# Substitutions in a minibinder against a barstar-domain protein

Target sequence: MREFIIDCSEFNDEADFWAAYLSTTQPEGAQLFGRNFDALWDALSAGGPGWPGECVLRFVNTDVLRRWQDGNFYRTLQKIALDSRTIAIHMD

Starting binder sequence: SEEEISEEFSRLAELAIRAAERQARAPEPDLKRLYEEMRDGLIEAKAAGGREEQRRAIEELYRRYGNPENPRPREMARQVLETLLEVLS

Computed backbone of the complex, before any changes:
């Protein structure tokens, strides 16, 4: 099974996170992907733009994500990782 | 140019049709029906005879499926239809 590793250490903002997700996973329909967690959850739960294929997603050095949205960005990613039933998602 | 807009619309509409087909695999009957209808509407819009006809078709789909008052499972519909409207504008 393919593993995608997304290193968060150099991200300056949320746009960098989504750009790295798309460049790393190269999902079908990336041009139609909303670049937000609602869109990511739709892709993971029902398939569609942003779906990375059968894989493992691993986000590393994720402390930088805690700076965004008063920590809510990190917590939302964490909830998606815990709730995903279609692929395994890890945050290190 | 009109040709560039038509080519871009056709390309993105085909991607949207495939996305709707994937979402129509949902086990929930109401979601399955929604995305089957959206897929069929996108096919009709892609085949429409000009930019204004295509715009009207996508606007109708947006009113029916892209309304933000709907539950989360419709984020794909909203984003896709907004992107298509932007191309046709």
């Amino acid at each position: 099974m393919r593993e995608f590793i997304i290193d968060c250490s150099e991200f300056n903002d949320e746009a960098d996170f989504w750009a790295a997700y798309l460049s790393t996973t190269q999902p079908e329909g990336a041009q139609l992907f909303g670049r937000n967690f609602d869109a990511l959850w739709d892709a993971l739960s029902a398939g569609g733009p942003g779906w990375p294929g059968e894989c493992v997603l691993r986000f590393v050095n994720t402390d930088v994500l805690r700076r965004w949205q008063d920590g809510n960005f990190y917590r939302t990613l964490q909830k998606i990782a815990l709730d995903s039933r279609t692929i395994a998602i890890h945050m290190d | 140019s009109e040709e560039e807009i038509s080519e871009e619309f056709s390309r993105l509409a085909e991607l949207a049709i495939r996305a709707a087909e994937r979402q129509a695999r949902a086990p929930e009957p109401d979601l399955k029906r929604l995305y089957e209808e959206m897929r069929d509407g996108l096919i009709e819009a892609k085949a429409a005879g000009g930019r204004e006809e295509q715009r009207r078709a996508i606007e109708e789909l947006y009113r029916r499926y892209g309304n933000p008052e709907n539950p989360r499972p419709r984020e794909m519909a909203r984003q896709v239809l907004e992107t298509l409207l932007e191309v046709l504008s």

The target was a barstar (barnase inhibitor) domain-containing protein from Pseudomonadota, and the sequence shown may be one domain of it. The site ran from target Glu28 to Trp51. Its helical parts presented Gln31, Leu32, Ala39, Trp41, Ala46 and the acidic Asp38 and Asp42. Its loops supplied Glu28, Phe33, Asn36, Pro49, Trp51 and several glycines, whose lack of a side chain leaves the backbone accessible.

All structures and binding outcomes described here were computed, and none was measured. The starting design, a helical minibinder of 89 residues, could not be placed on the target with confidence. Each mutant was built on the running best and compared with it.

## Helix 1, helix 4 and the loop before helix 4

Asparagine in place of Gln79, in binder helix 4, was predicted to have essentially no effect on binding. The substitution kept the amide and shortened the side chain by one carbon. Neither design had a reliable pose, so no contacts could be compared, and the starting design remained the running best.

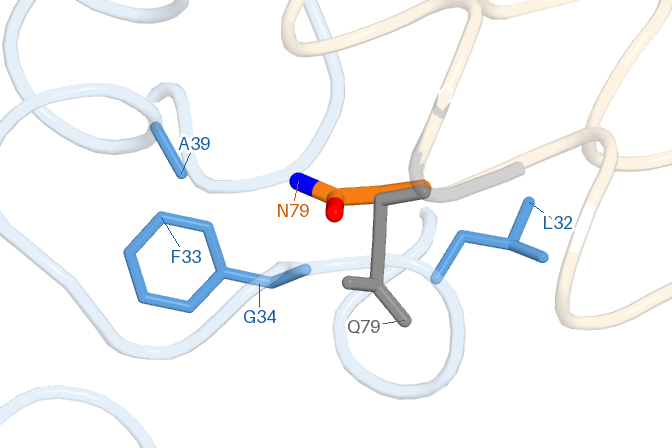
Asparagine in place of binder Gln79 near target Leu32, Phe33, Gly34 and Ala39, with the old side chain in gray, the new one in orange and target residues in blue. Only one of the repeated predictions is pictured each time, with dashes for its possible hydrogen bonds; the description keeps to bonds found in a majority of the models.

Arginine in place of Ala19, in helix 1, was predicted to destabilize the complex. A long, charged side chain may have been hard to accommodate where a methyl group had been, but with both poses uncertain, contacts could not explain the result. Ala19 was kept.

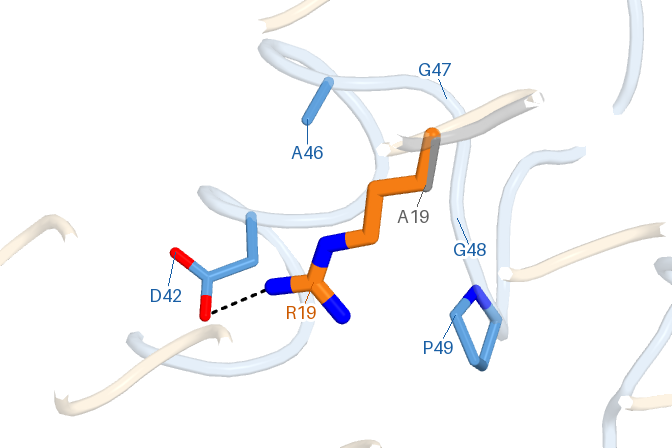
Arginine in place of binder Ala19 near target Asp42 and Ala46 to Pro49, with the earlier binder laid onto the mutant's pose.

With alanine in place of Pro68, in the loop before helix 4, the modelled interaction gained greatly in strength. The binder now took up a defined pose, although Ala68 itself made no stable contact with the target. Proline restricts the backbone and cannot donate a backbone hydrogen bond, so its removal may have let the loop and the adjoining helix settle differently. This mutant became the running best.

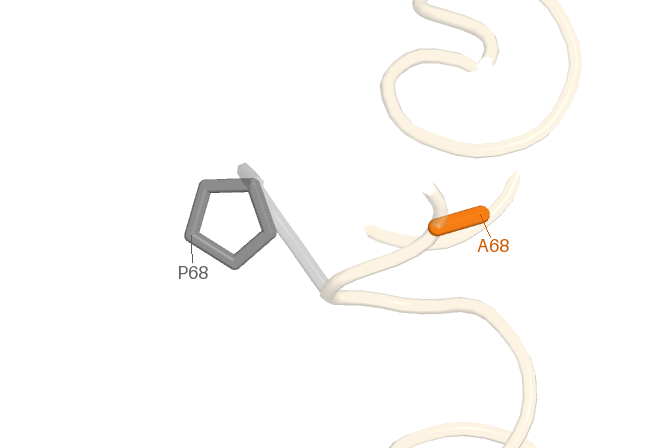
Alanine in place of binder Pro68, with the earlier binder laid onto the mutant's pose and no target residue near enough to be drawn.

The mutant with phenylalanine in place of Gln79 was expected to grip the target less tightly. Gln79 had rested on target Gly34 and hydrogen-bonded to its backbone. The ring spread across target Leu32, Phe33 and Gly34 but could not form that bond, and binder Glu75 also lost its hydrogen bond to target Asn36. The added packing apparently did not repay these polar losses, and Gln79 was retained.

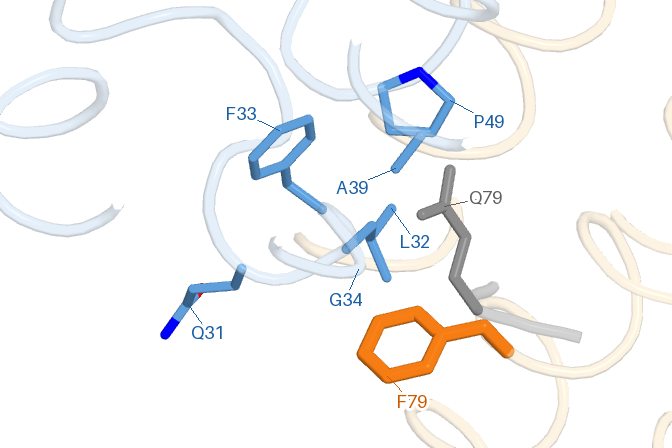
Phenylalanine in place of binder Gln79, with target Gln31 to Gly34, Ala39 and Pro49.

Tyrosine in place of Ala16, together with alanine in place of Gln79, was predicted to be highly unfavorable. Ala16, in helix 1, had only grazed target Leu32, while Gln79 had engaged target Gly34. The mutant had no dependable pose and was discarded. Crowding at position 16 and loss of the amide at position 79 were both plausible causes, and this pair could not separate them.

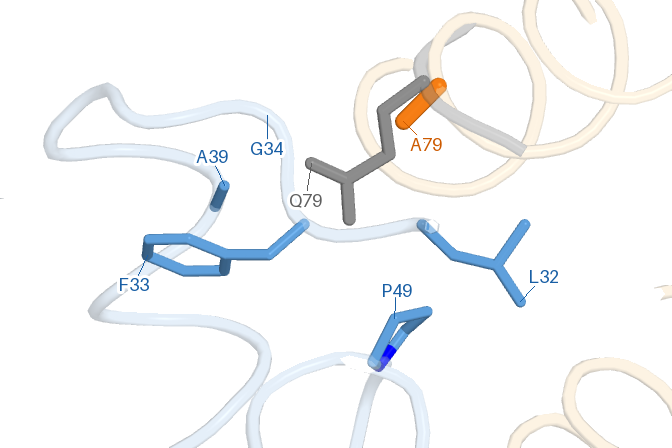
Alanine in place of binder Gln79 near target Leu32 to Gly34, Ala39 and Pro49, with the mutant laid onto the earlier design's pose.

## The target's aspartates and the Gln31–Leu32 edge

Glutamate in place of Asp30, combined with serine in place of Glu75, stabilized the modelled complex. Position 30, in helix 2, had no steady contact with the target in either form. Glu75, in helix 4, had hydrogen-bonded to target Asn36 but also lay against target Asp38, bringing like charges together. The neutral Ser75 hydrogen-bonded to target Asp42 instead, while binder Gln23 lost its bond to that residue. Relief of charge repulsion was a reasonable explanation, though neither substitution was tested alone. Both were carried forward in the new running best.

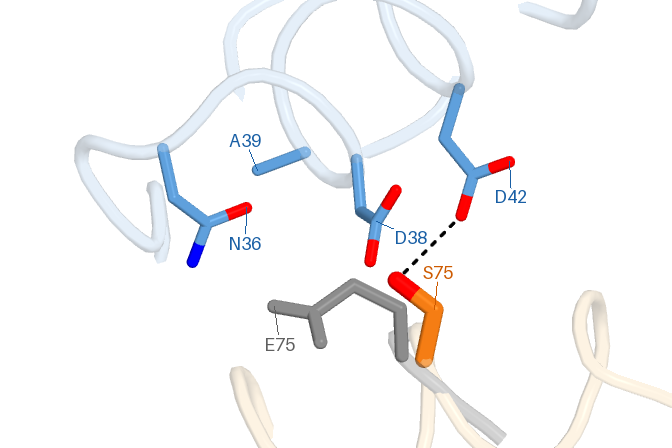
Serine in place of binder Glu75, with target Asn36, Asp38, Ala39 and Asp42.

With alanine in place of Arg11, in helix 1, the computed interaction kept about the strength of the running best. The hydrogen bond from Arg11 to target Gln31 disappeared, as did the one from binder Glu8, while binder Gln23 gained packing against target Gly47. The bonds to Gln31 seemed to contribute little, as is common where water can readily replace a polar partner. The running best was unchanged.

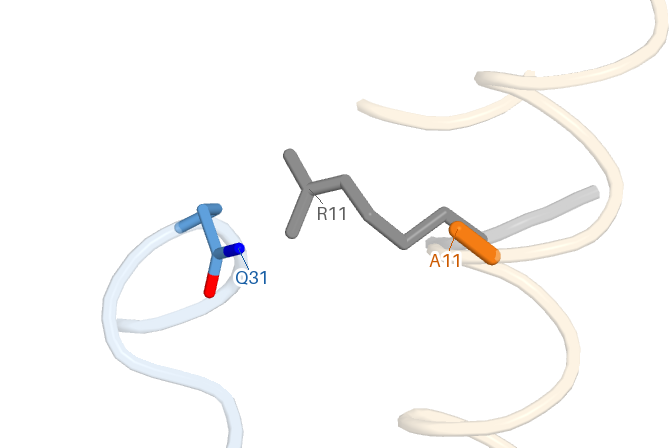
Alanine in place of binder Arg11, with target Gln31.

The mutant with valine in place of Ala16 was predicted to hold the target less tightly. Valine turned a glancing contact with target Leu32 into real packing, and binder Gln79 gained contact with target Leu32 and Phe33. However, binder Leu15 came away from target Gly29, and Gln79 from target Ala39. The larger, branched side chain may have shifted how the helices sat, improving one contact at the expense of others. Ala16 was kept.

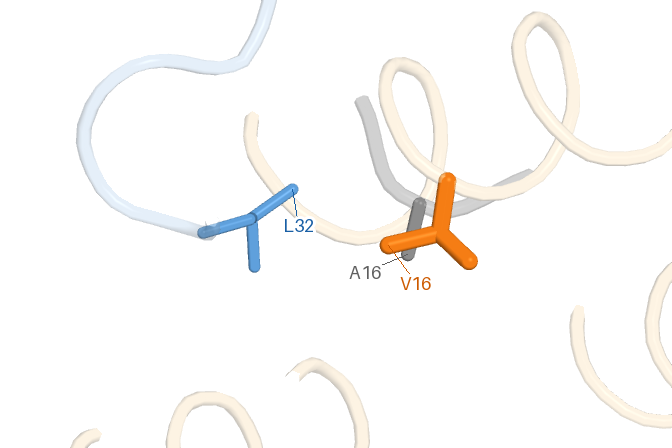
Valine in place of binder Ala16, with target Leu32.

Threonine in place of Glu8, early in helix 1, had no appreciable effect on predicted binding. The shorter side chain gave up the hydrogen bond to target Gln31, and binder Leu12 lost its packing on target Leu32. As with position 11, this end of the helix appeared tolerant of lost contacts. The substitution was not adopted.

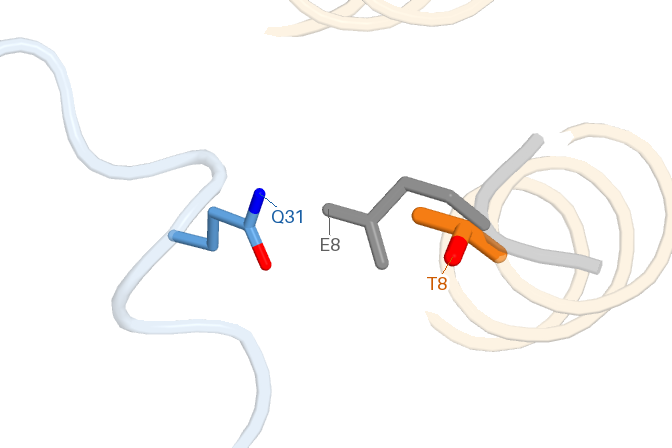
Threonine in place of binder Glu8, with target Gln31.

## Helix 1 along the target's loops

Asparagine in place of Arg22 was predicted to destabilize the complex severely. Arg22 had formed a salt bridge with target Glu28, hydrogen-bonded to the backbone of target Gly47, and lain against target Gly47 and Trp51. Arginine suits such a spot because its long chain and flat, charged tip can pack and donate hydrogen bonds at once. Asparagine has neither the reach nor the charge, which probably explained why the mutant could not be placed reliably. Arg22 was retained.

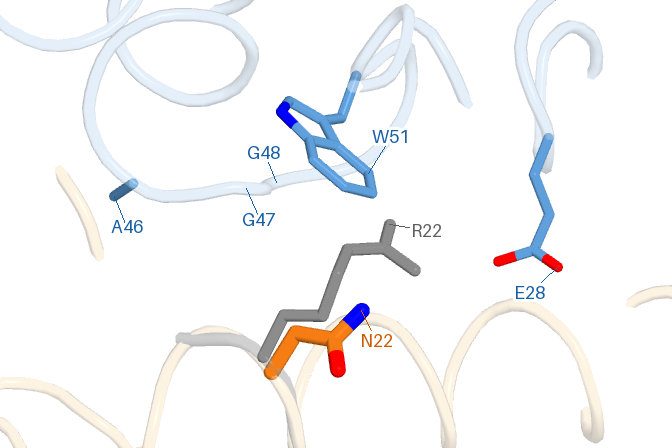
Asparagine in place of binder Arg22 near target Glu28, Ala46 to Gly48 and Trp51, with the mutant laid onto the earlier design's pose.

With phenylalanine in place of Leu15 and isoleucine in place of Ala16, the modelled interaction lost much of its strength. Leu15 had packed on target Glu28 and Gly29, and Ala16 had brushed target Leu32. The mutant lacked a well-defined pose and was set aside. Added bulk at adjacent positions may have kept helix 1 from lying close to the target, but the share of each substitution was unknown.

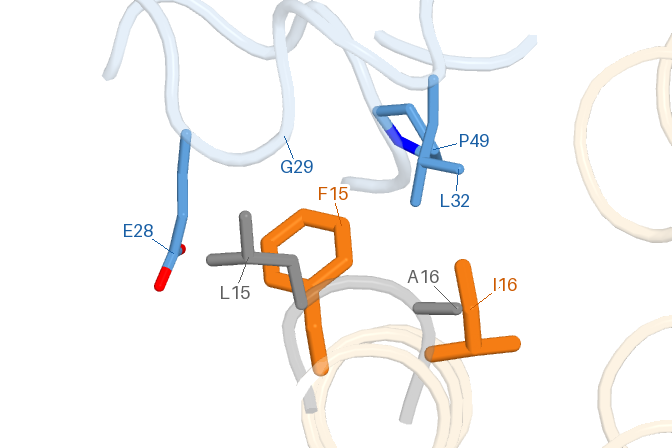
Phenylalanine and isoleucine in place of binder Leu15 and Ala16, with target Glu28, Gly29, Leu32 and Pro49.

The mutant with isoleucine in place of both Ala16 and Leu31 was expected to grip the target far less tightly. Ile16 packed on target Leu32. In helix 2, Ile31 just reached target Asp42, where leucine had made no steady contact, and binder Tyr35 gained a hydrogen bond to target Asp42 and packing on it and Pro49. Meanwhile, binder Leu15, Ala19 and Gln23 lost their packing on target Gly29, Pro49 and Gly48, respectively. This suggested that helix 1 had been displaced, much as with valine at position 16, although Ile31 could also have contributed. Neither substitution was kept.

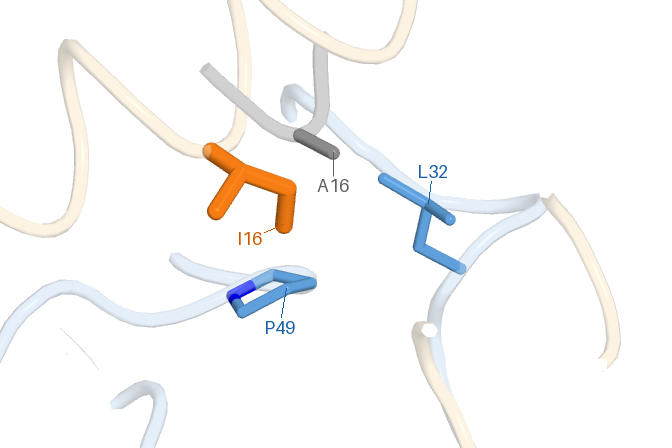
Isoleucine in place of binder Ala16, with target Leu32 and Pro49.

## Helices 4 and 1 across the site

Valine in place of Met76, in helix 4, was predicted to be highly favorable. Methionine had packed on target Pro49, whereas the shorter valine rested on target Asp42. Binder Gln23 regained its hydrogen bond to target Asp42 and formed a backbone-to-backbone bond with target Ala46, and binder Arg72 came to lie on target Trp41. Binder Gln79 gave up its hydrogen bond to target Gly34 and its contact with target Ala39. The compact side chain probably let both helices seat better around Asp42, outweighing those losses. This mutant became the running best.

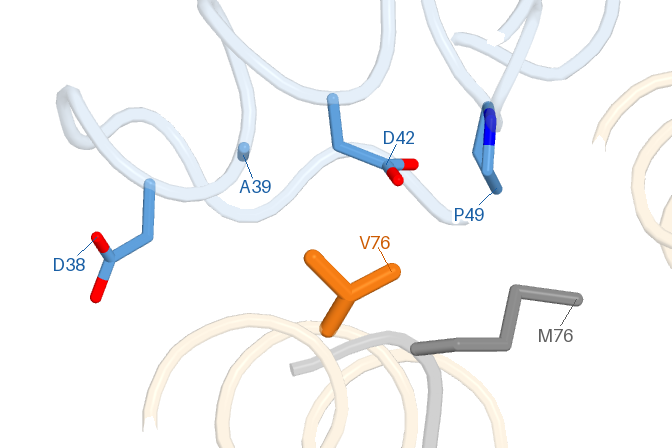
Valine in place of binder Met76, with target Asp38, Ala39, Asp42 and Pro49.

Threonine in place of Arg22 greatly destabilized the predicted complex. No reliable pose remained, and the substitution was rejected. Like asparagine, threonine was presumably too short to span target Glu28, Gly47 and Trp51 as arginine had, and it offered no charge for the salt bridge.

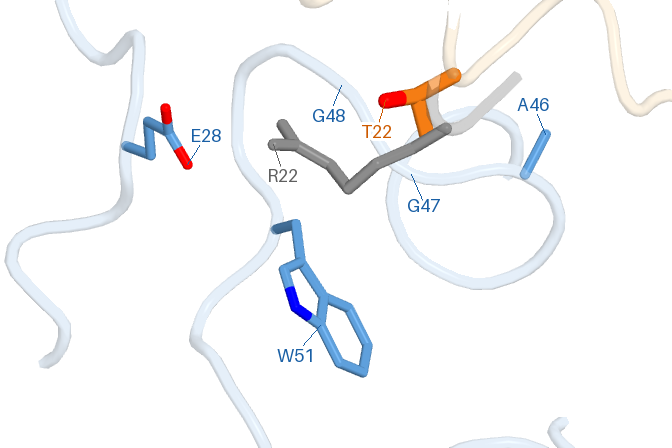
Threonine in place of binder Arg22, with target Glu28, Ala46 to Gly48 and Trp51.

With tyrosine in place of Arg18, the computed interaction fell far below the strength of the running best. Arg18, one helical turn from Arg22, had also formed a salt bridge with target Glu28 and packed against it. The mutant's pose was uncertain, suggesting that a neutral aromatic ring could not stand in for a flexible, positive side chain beside this carboxylate. Arg18 was kept.

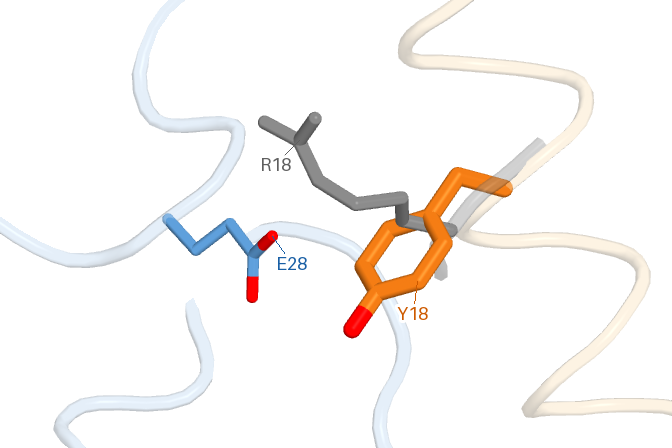
Tyrosine in place of binder Arg18, with target Glu28.

The mutant with phenylalanine in place of Tyr35 and arginine in place of Gln79 was predicted to hold the target much less tightly. Tyr35 had made marginal contact with target Asp42, which phenylalanine did not maintain. Arg79 still packed on target Gly34 and added a hydrogen bond to the backbone of target Gln31. Binder Arg72 gained a salt bridge with target Asp42 but left target Trp41, and binder Gln23 lost its backbone bond to target Ala46. Both lost contacts had arrived with Val76, hinting that they mattered more than the new ones. Neither substitution could be singled out, and both were dropped.

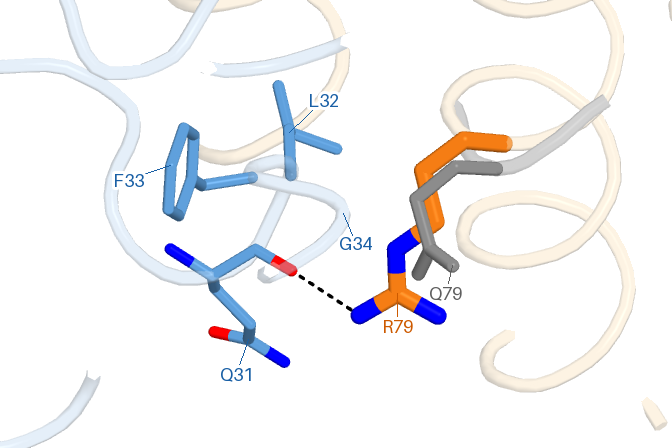
Arginine in place of binder Gln79, with target Gln31, Leu32, Phe33 and Gly34.

Phenylalanine in place of Ala16 was strongly unfavorable for predicted binding. The light contact of alanine with target Leu32 gave way to a complex with no settled pose, and Ala16 was retained. Because this substitution was made alone, it supported the inference from valine that position 16 had little room to spare.

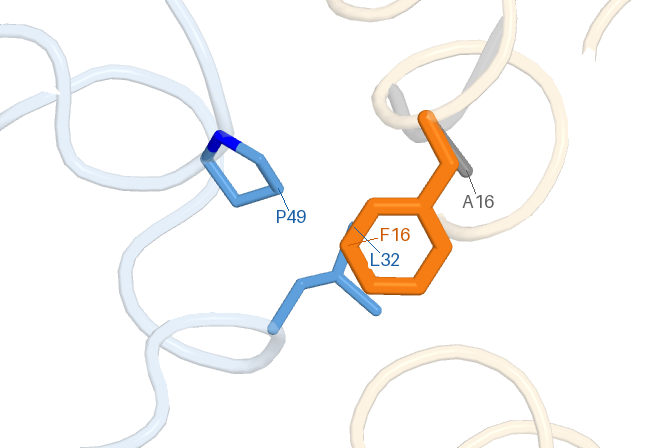
Phenylalanine in place of binder Ala16 near target Leu32 and Pro49, with the mutant laid onto the earlier design's pose.

Asparagine in place of both Arg22 and Gln79 was predicted to destabilize the complex greatly. This mutant kept a pose, in which Asn22 still packed on target Gly47 but lacked the backbone hydrogen bond, the salt bridge to target Glu28 and the contact with target Trp51. Asn79 lay on target Gly34 as glutamine had. Binder Tyr35 gained a hydrogen bond to target Asp42, and binder Leu12 left target Leu32. The earlier single substitutions at position 22 made the loss of arginine the likelier cause. The mutant was not adopted.

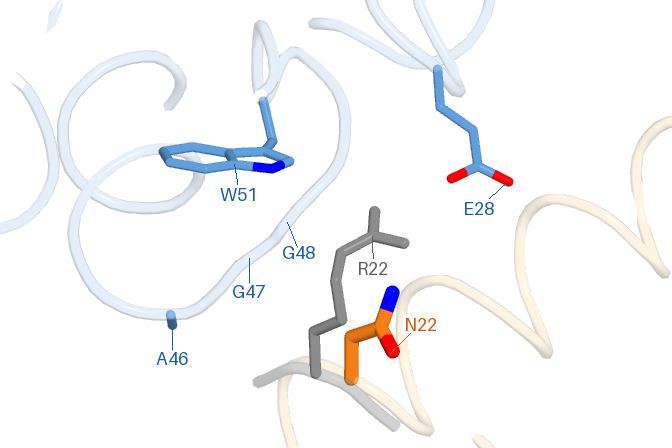
Asparagine in place of binder Arg22, with target Glu28, Ala46 to Gly48 and Trp51.

## The interface as a whole

The best design overall carried glutamate in place of Asp30, alanine in place of Pro68, serine in place of Glu75 and valine in place of Met76. It was predicted to bind far better than the starting design, with a confidently modelled interface.

Final binder sequence: SEEEISEEFSRLAELAIRAAERQARAPEPELKRLYEEMRDGLIEAKAAGGREEQRRAIEELYRRYGNAENPRPRSVARQVLETLLEVLS

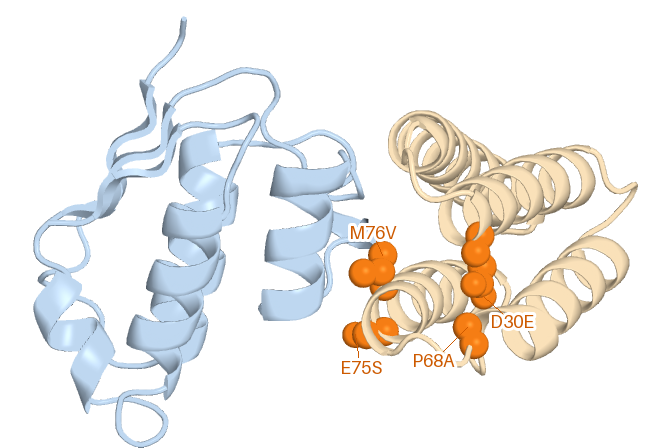
The final complex, with the target in pale blue, the binder in pale orange and the side chains that differ from the start as orange spheres.

The predictions favored a binder whose helix 1 presented Arg18 and Arg22 to target Glu28, with Arg22 also reaching target Gly47 and Trp51. They favored a close fit along the same helix, with Leu15 on target Glu28 and Gly29, alanine at position 16, Ala19 on target Gly48 and Pro49, and Gln23 bonded to target Asp42 and Ala46. The hydrogen bonds from binder Glu8 and Arg11 to target Gln31 appeared dispensable.

On the helix 4 side, the predictions favored alanine over proline at loop position 68, a compact valine at position 76 against target Asp42 and, less certainly, a small neutral residue at position 75. No replacement improved on Gln79 at target Gly34. Binder Arg72 paired with target Asp38 and lay on Trp41, while binder Leu12, Val80 and Thr83 covered target Leu32, although none of these binder positions was varied.

The predictions argued against replacing Arg18 or Arg22 with neutral residues, against enlarging Ala16 or, more tentatively, Ala19, and probably against placing a negative charge beside target Asp38. They also gave no support to adding local contacts at the expense of the way helices 1 and 4 sat on the target.